# A minibinder for a Pseudomonas DUF4224 protein, swap by swap

An isoleucine on a strand of the target lies in the midst of this binding site, with two of the binder's helices resting against it. The target is a DUF4224 domain-containing protein from Pseudomonas, possibly just one domain of it, and the binder is a helical minibinder of 69 residues.

Target sequence: MEAEILSDDELADLTGYKHRAHQRKWLKDRNWVFIESRGGRPLVGRMFARMKLGMVSPTIADPNPPPTRPAWTPDYSRVN

Starting binder: SPEAQEILETMQDIIRELERKGKTRAARRERANYRYVRRAFREYSGPGLAMAIQMALHLAHRAMLIANQ

Predicted structure:
């Protein structure tokens, strides 16, 4: 199973910086969704990164979806 | 999953920071989010777990921004 959080190497490739403070600034300046672990490491979701970088279908209506309680919910009548 | 555990731990830290700053309503909401996310991490696997992780990161990010205000 592929990791769901970007690795340190992937963060460096994405941001161009190996230092965590520079990585966090890069992400903040570009409105990326991330959280900071105790070591200051930015935890960035792989799915979010793919969407943000335009690696998803061009049929998405909004490249910056609203930060709301998600449309994803546990609805057993509609989930397979 | 080590990733799920790290996310849950980070959410707890954000809740403590919200409480420390007296942001009681936000802390209460994020405790509810934490319980929901923890349950989702137990109930789903494979693609469902991947989606739950992304949801958790979005919720925790918003809470982190509030904690930093």
């Amino acid at each position: 199973m592929e990791a769901e959080i970007l690795s340190d190497d992937e963060l460096a490739d994405l941001t161009g910086y190996k230092h965590r403070a520079h990585q966090r600034k890069w992400l903040k300046d570009r409105n990326w969704v991330f959280i900071e672990s105790r070591g200051g490491r930015p935890l960035v979701g792989r799915m979010f990164a793919r969407m943000k970088l335009g690696m998803v279908s061009p049929t998405i209506a909004d490249p910056n979806p609203p930060p709301t309680r998600p449309a994803w919910t546990p609805d057993y009548s509609r989930v397979n | 999953s080590p990733e799920a555990q790290e996310i849950l731990e980070t959410m707890q830290d954000i809740i403590r920071e919200l409480e420390r700053k007296g942001k009681t309503r936000a802390a209460r909401r994020e405790r509810a989010n934490y319980r929901y996310v923890r349950r989702a991490f137990r109930e789903y696997s494979g693609p469902g777990l991947a989606m739950a992780i992304q949801m958790a990161l979005h919720l925790a990010h918003r809470a982190m921004l509030i904690a930093n205000q």

That isoleucine is target I35. Binder helix 1 runs past it and reaches target residues 3 to 5, S37 and R38, while helix 3 covers it and meets target V33, F34, M47 and F48. All structures here are models, and computation, not experiment, decides whether a swap helps, hurts or leaves binding alone. Each variant is made from the best design so far and compared with it.

## P to A at position 47

Binder P47, at the start of helix 3, has no lasting contact with the target. The swap is predicted to be advantageous and is carried forward. Alanine makes no contact either, and binder Q54 loses a hydrogen bond to the backbone of target F48, so the contacts do not explain the gain.

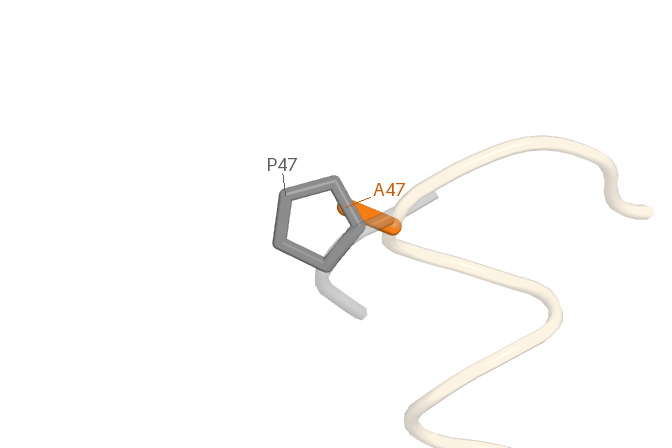
P to A at position 47, with no target residue near enough to draw; close-ups show old side chains in gray, new ones in orange and target residues in blue. Each close-up shows one of several predicted models, with close polar atoms joined by dashes; the description keeps to bonds found in a majority of the models.

## L to I at position 57, H to F at position 58, A to E at position 60

On binder helix 3, L57 rests against target I5 and I35, H58 against target V33, and A60 against target I35. This variant is a far poorer predicted binder, with no reliable placement on the target. A charge beside hydrophobic I35 is a plausible culprit, but any of the swaps could contribute.

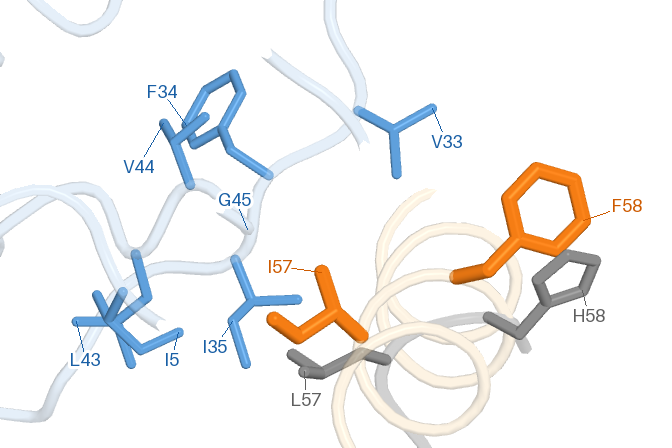
L to I at position 57 and H to F at position 58, near target I5, V33 and I35.

## D to E at position 13, A to L at position 50

Binder D13 in helix 1 forms a salt bridge with target R38, and binder A50 in helix 3 touches target E4. Together the swaps are predicted to be severely damaging, and the binding arrangement becomes uncertain. Glutamate keeps the charge, so leucine's bulk is the more natural suspect, though neither is tested alone.

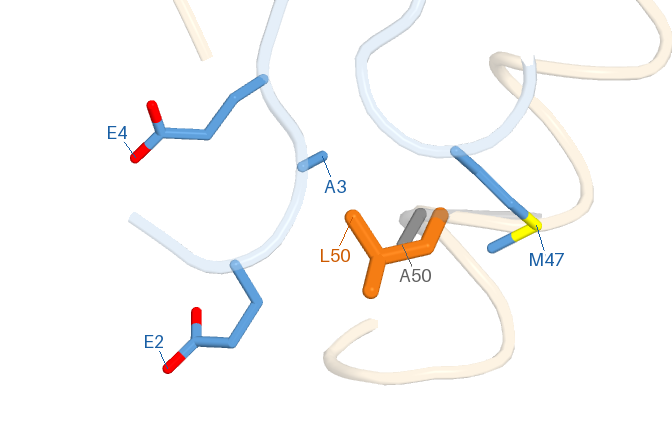
A to L at position 50, near target E2, A3, E4 and M47.

## E to S at position 6

Binder E6 in helix 1 lies against target L43, hydrogen bonds to target S37 and forms a salt bridge with target R41. With serine, the modelled interaction gets much weaker and no dependable complex emerges. A short, neutral side chain presumably cannot replace both the reach and the charge of glutamate.

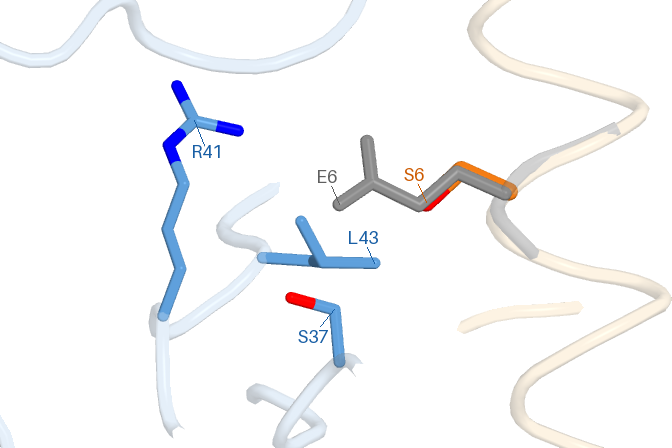
E to S at position 6, with target S37, R41 and L43.

## L to D at position 59, M to W at position 64

In binder helix 3, L59 has no regular target partner, while M64 lies along target F34, I35 and E36. Predicted binding falls sharply. The binder shifts, D59 only grazes target R69, and W64 keeps no stable contact. Losing the hold on that strand may matter, as may placing a poor helix former at 59.

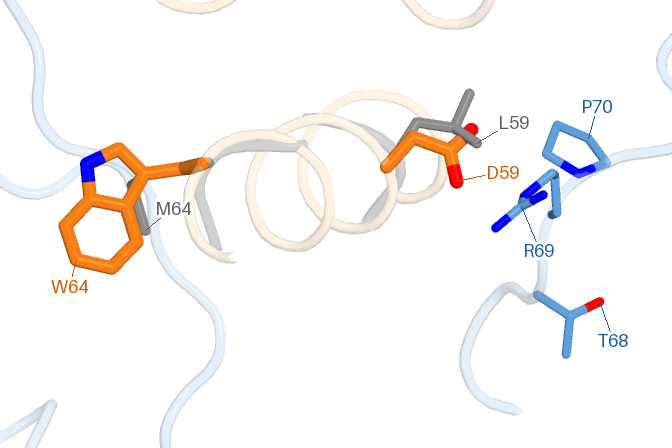
L to D at position 59 and M to W at position 64, with target T68, R69 and P70, the old binder overlaid on the new pose.

## E to D at position 9, M to A at position 51, A to E at position 60

Binder E9 in helix 1 just brushes target R38. In binder helix 3, M51 meets target M47 and A60 meets target I35. The result is a much poorer predicted binder whose position cannot be trusted. Glutamate at 60 again accompanies a large loss, but removing methionine's hydrophobic contact could also be costly.

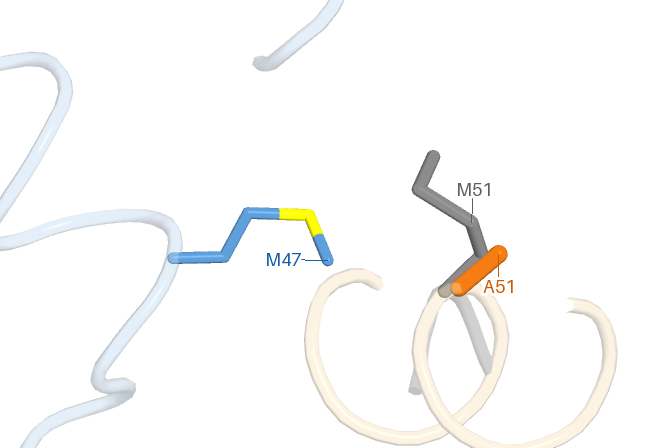
M to A at position 51, with target M47, the variant overlaid on the earlier pose.

## I to Q at position 7, T to V at position 10

In binder helix 1, I7 lightly touches target I5 and L43, and T10 sits against target I35. The pair is predicted to be highly damaging and gives no credible docking. Glutamine brings polarity to a hydrophobic spot and valine removes a hydroxyl; their effects cannot be separated.

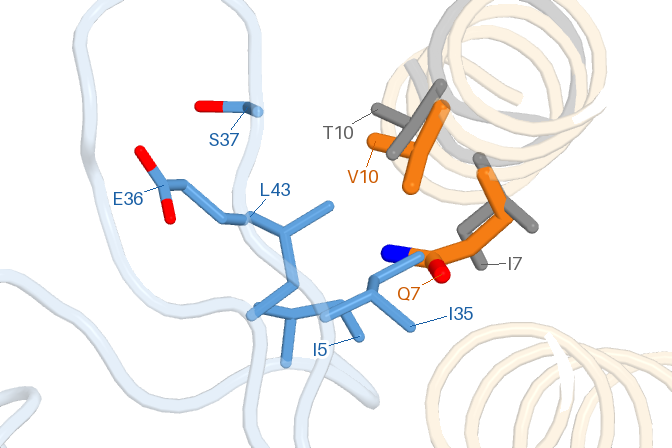
I to Q at position 7 and T to V at position 10, near target I5, I35 and L43, the variant overlaid on the earlier pose.

## R to I at position 29, L to Q at position 59

Neither binder R29 in helix 2 nor L59 in helix 3 engages the target consistently. These swaps are predicted to be tolerated, with no clear gain, and are not kept. The binder moves: I29 meets target P74, Q59 skims target R69 and Y76, and binder L57 loses target I5. New peripheral contacts may simply offset those lost.

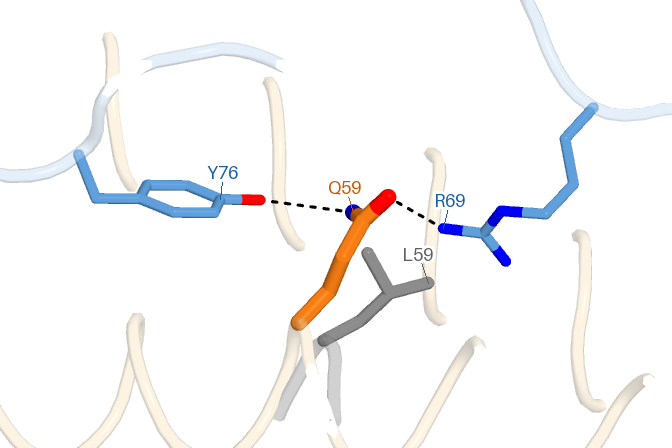
L to Q at position 59, with target R69 and Y76, the old binder overlaid on the new pose.

## E to R at position 6

Arginine replaces the binder glutamate that touches target S37, R41 and L43. The modelled interaction gets far weaker, leaving the binder's placement in doubt. Arginine has length, but its positive charge would face target R41. Taken with serine, this suggests that the position needs an acid.

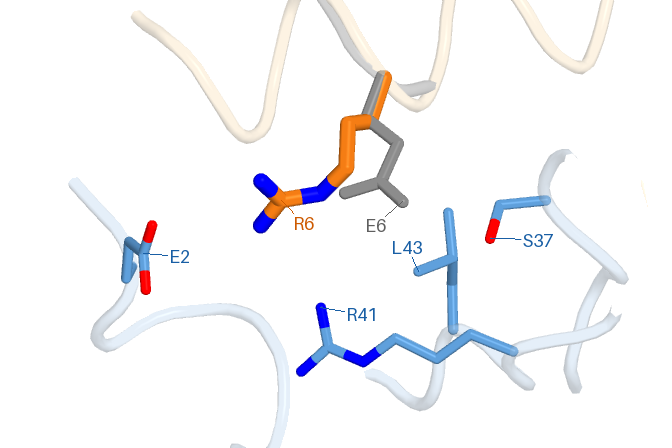
E to R at position 6, with target E2, S37, R41 and L43.

## E to F at position 3

Binder E3 in helix 1 lies along target A3, E4 and I5 and hydrogen bonds to the backbone of the last two. Phenylalanine makes a far poorer predicted binder, without a convincing bound arrangement. Its ring cannot accept those hydrogen bonds, which probably anchor this end of the helix.

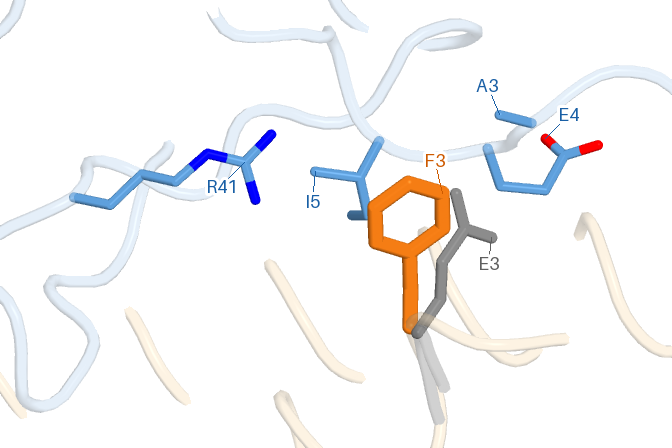
E to F at position 3, with target A3, E4, I5 and R41, the variant overlaid on the earlier pose.

## A to I at position 50

Binder A50 presents only a methyl group to target E4. On its own, this swap is predicted to be very damaging. Isoleucine still touches target E4, but binder Q54 loses contact with target G45. The larger side chain may keep helix 3 from seating closely, which also fits the leucine variant.

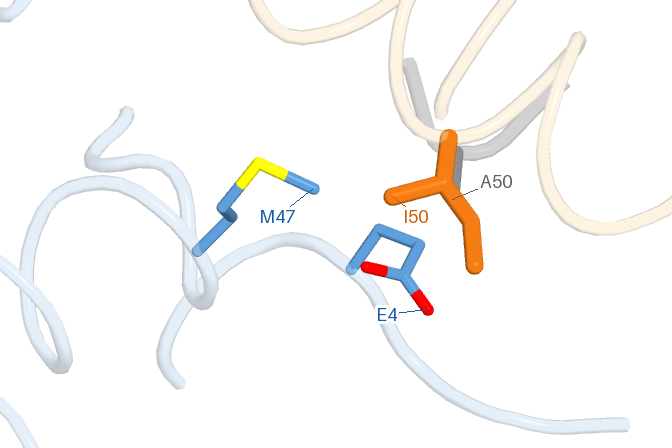
A to I at position 50, with target E4 and M47.

## D to G at position 13, R to K at position 29

Binder D13 pairs with target R38, whereas binder R29 has no fixed partner on the target. Here the modelled interaction gets much weaker. The binder shifts, and neither new residue holds a contact. Since another replacement at 29 appeared in a tolerated variant, glycine is the likelier cause: it removes the salt bridge and tends to loosen helices.

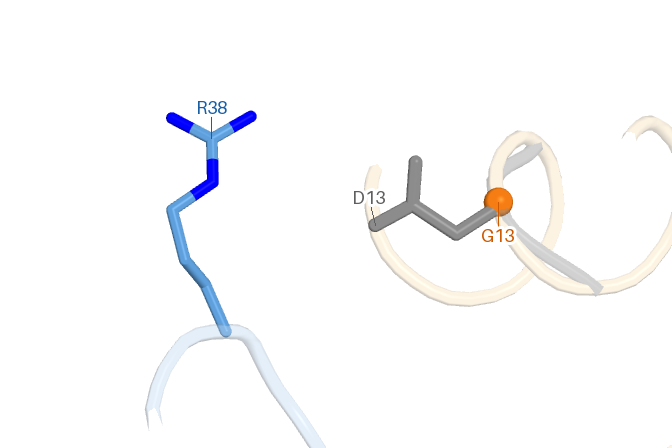
D to G at position 13, with target R38.

## E to Q at position 30, H to Q at position 58, M to Q at position 64

Binder E30 in helix 2 makes no sustained target contact, H58 leans on target V33, and M64 covers target F34, I35 and E36. This variant is a better predicted binder, and all three swaps are carried forward.

Q30 stays uninvolved and Q58 only brushes target V33. Q64 touches target I35 and E36 and adds a hydrogen bond to the E36 backbone, while binder I7 settles against target I5. An amide suits an exposed strand backbone, but no variant isolates its contribution.

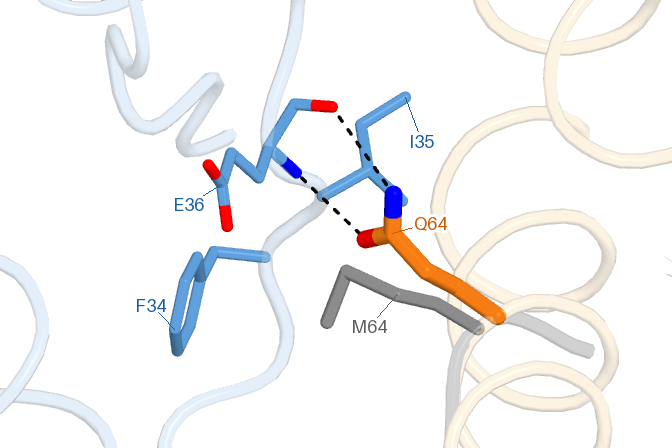
M to Q at position 64, with target F34, I35 and E36.

## E to N at position 6, H to M at position 61

Binder E6 engages target S37, R41 and L43. Binder H61 in helix 3 rests on target V33 and F34 and hydrogen bonds to the F34 backbone. The swaps are predicted to do heavy damage. N6 retains only target L43, and M61 keeps both neighbours without the hydrogen bond. Lost polar bonds probably explain this, though the change at 6 might suffice.

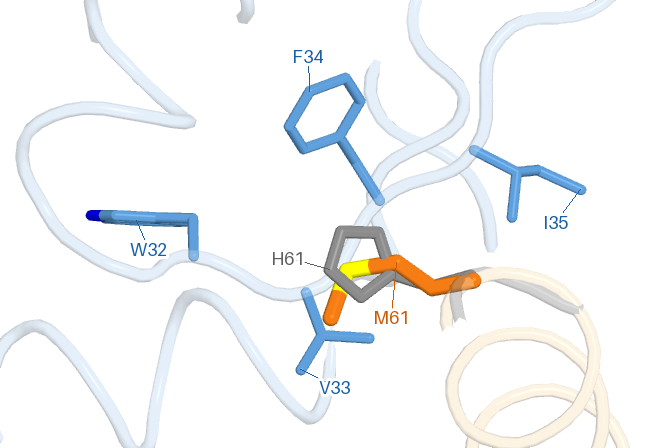
H to M at position 61, with target V33, F34 and I35, the old binder overlaid on the new pose.

## E to D at position 3, Q to S at position 58

Binder E3 bonds to the backbone of target E4 and I5, while binder Q58 grazes target V33. The variant is a poorer predicted binder, though the loss is less severe than with phenylalanine at 3. D3 keeps only its contact and hydrogen bond with target I5, and S58 still grazes V33. Aspartate seems too short to do glutamate's whole job.

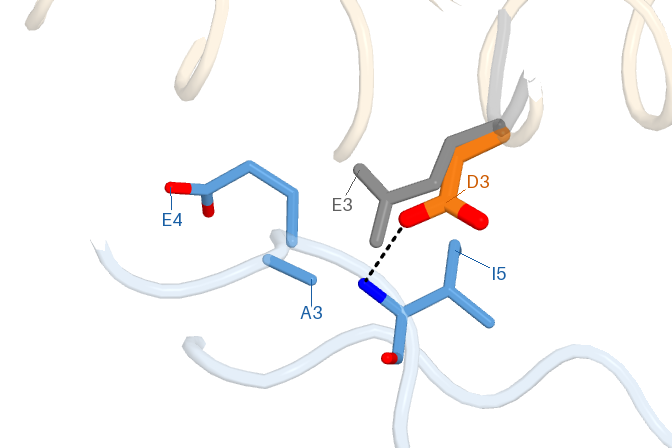
E to D at position 3, with target A3, E4 and I5, the old binder overlaid on the new pose.

## D to S at position 13, A to N at position 50

Binder D13 supplies the salt bridge to target R38, and binder A50 adjoins target E4. The modelled interaction gets far weaker, and no well-defined complex forms. Either losing the charge or enlarging position 50 could be responsible.

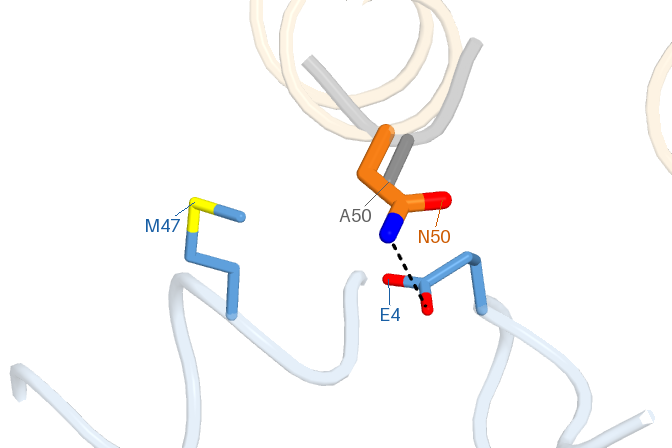
A to N at position 50, with target E4 and M47.

## E to R at position 3, Q to M at position 58

These swaps replace binder E3, bonded to the backbone of target E4 and I5, and binder Q58, at the edge of target V33. They are predicted to be strongly damaging. R3 touches target I5 and gains a salt bridge to target E2, but loses both backbone bonds and approaches positively charged target R41. M58 remains marginal. The new salt bridge apparently cannot repay these costs.

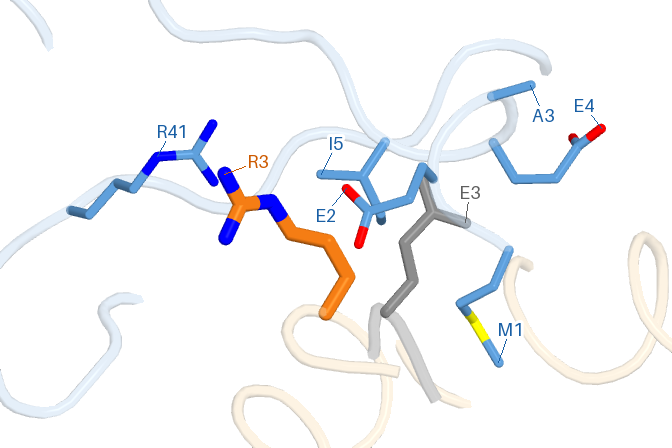
E to R at position 3, with target E2, E4, I5 and R41.

## E to W at position 6, A to L at position 50, L to M at position 57

Binder E6 meets target S37, R41 and L43, A50 meets target E4, and L57 spans target I5 and I35. A much poorer predicted binder results.

In a shifted complex, W6 touches the same residues without the polar bonds, L50 adds target M47, and M57 keeps target I35 but trades I5 for L43 and V44. Extra contact seems no substitute for fit and charge pairing, although the blame cannot be divided.

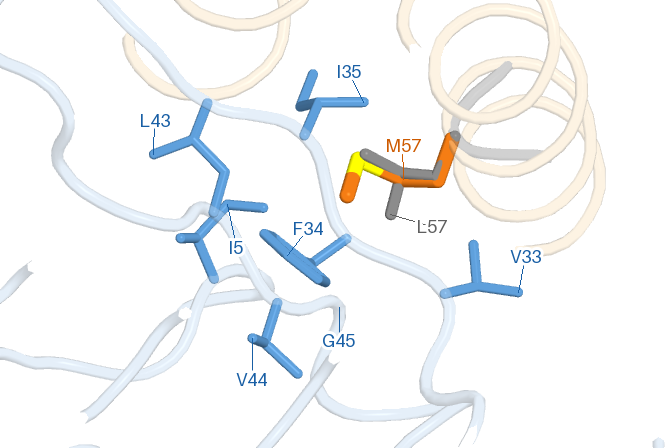
L to M at position 57, with target I5, I35, L43 and V44, the old binder overlaid on the new pose.

## Y to Q at position 44, I to L at position 66

Binder Y44, in the loop before helix 3, and I66, near that helix's end, both lack persistent target contacts. The modelled interaction gets stronger, and both swaps are kept. Neither new residue engages the target, so contacts offer no explanation. Leucine's greater preference for helices is one possibility.

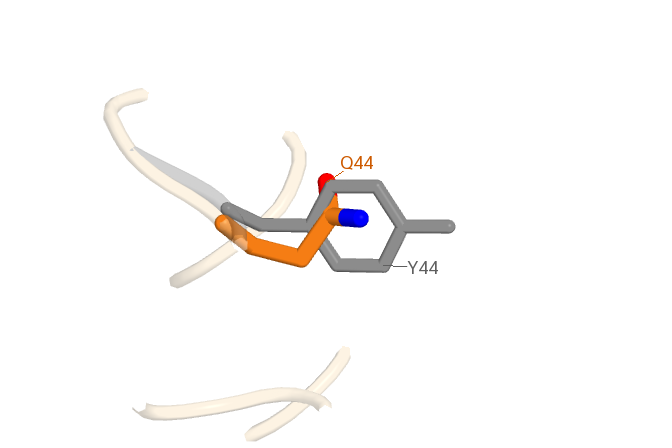
Y to Q at position 44, with no target residue near enough to draw.

## The final design and what the target wants

That last variant is the best overall, a far better predicted binder than the start, with a confidently modelled interface. It carries Q30, Q44, A47, Q58, Q64 and L66.

Final binder: SPEAQEILETMQDIIRELERKGKTRAARRQRANYRYVRRAFREQSGAGLAMAIQMALQLAHRAQLLANQ

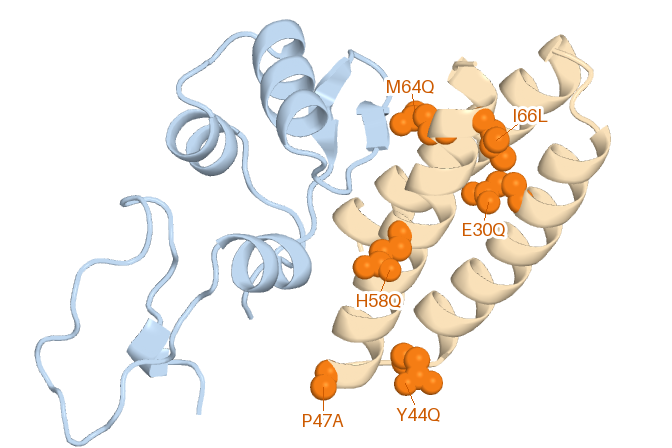
The final complex, with the target pale blue, the binder pale orange and side chains that differ from the start as orange spheres.

On binder helix 1, the predictions favor glutamate at 3, to reach the backbone of target E4 and I5, and glutamate at 6, to pair with target S37 and R41. Aspartate at 13, facing target R38, also looks worth keeping, though it is never changed alone.

On binder helix 3, they favor a small residue at 50, beside target E4. The best design surrounds target I35 with uncharged T10, L57 and A60, sets M51 against target M47, and uses Q54, H61 and Q64 to hydrogen bond to the backbone of target F48, F34 and E36. These preferences are less certain, resting on combined swaps or modelled contacts alone.

The predictions argue against removing or reversing the charges at binder positions 3 and 6, adding bulk at 50 and, more tentatively, putting an acid at 60. They favor preserving the polar anchors and close fit while exploring positions outside the interface, where most of the retained swaps lie.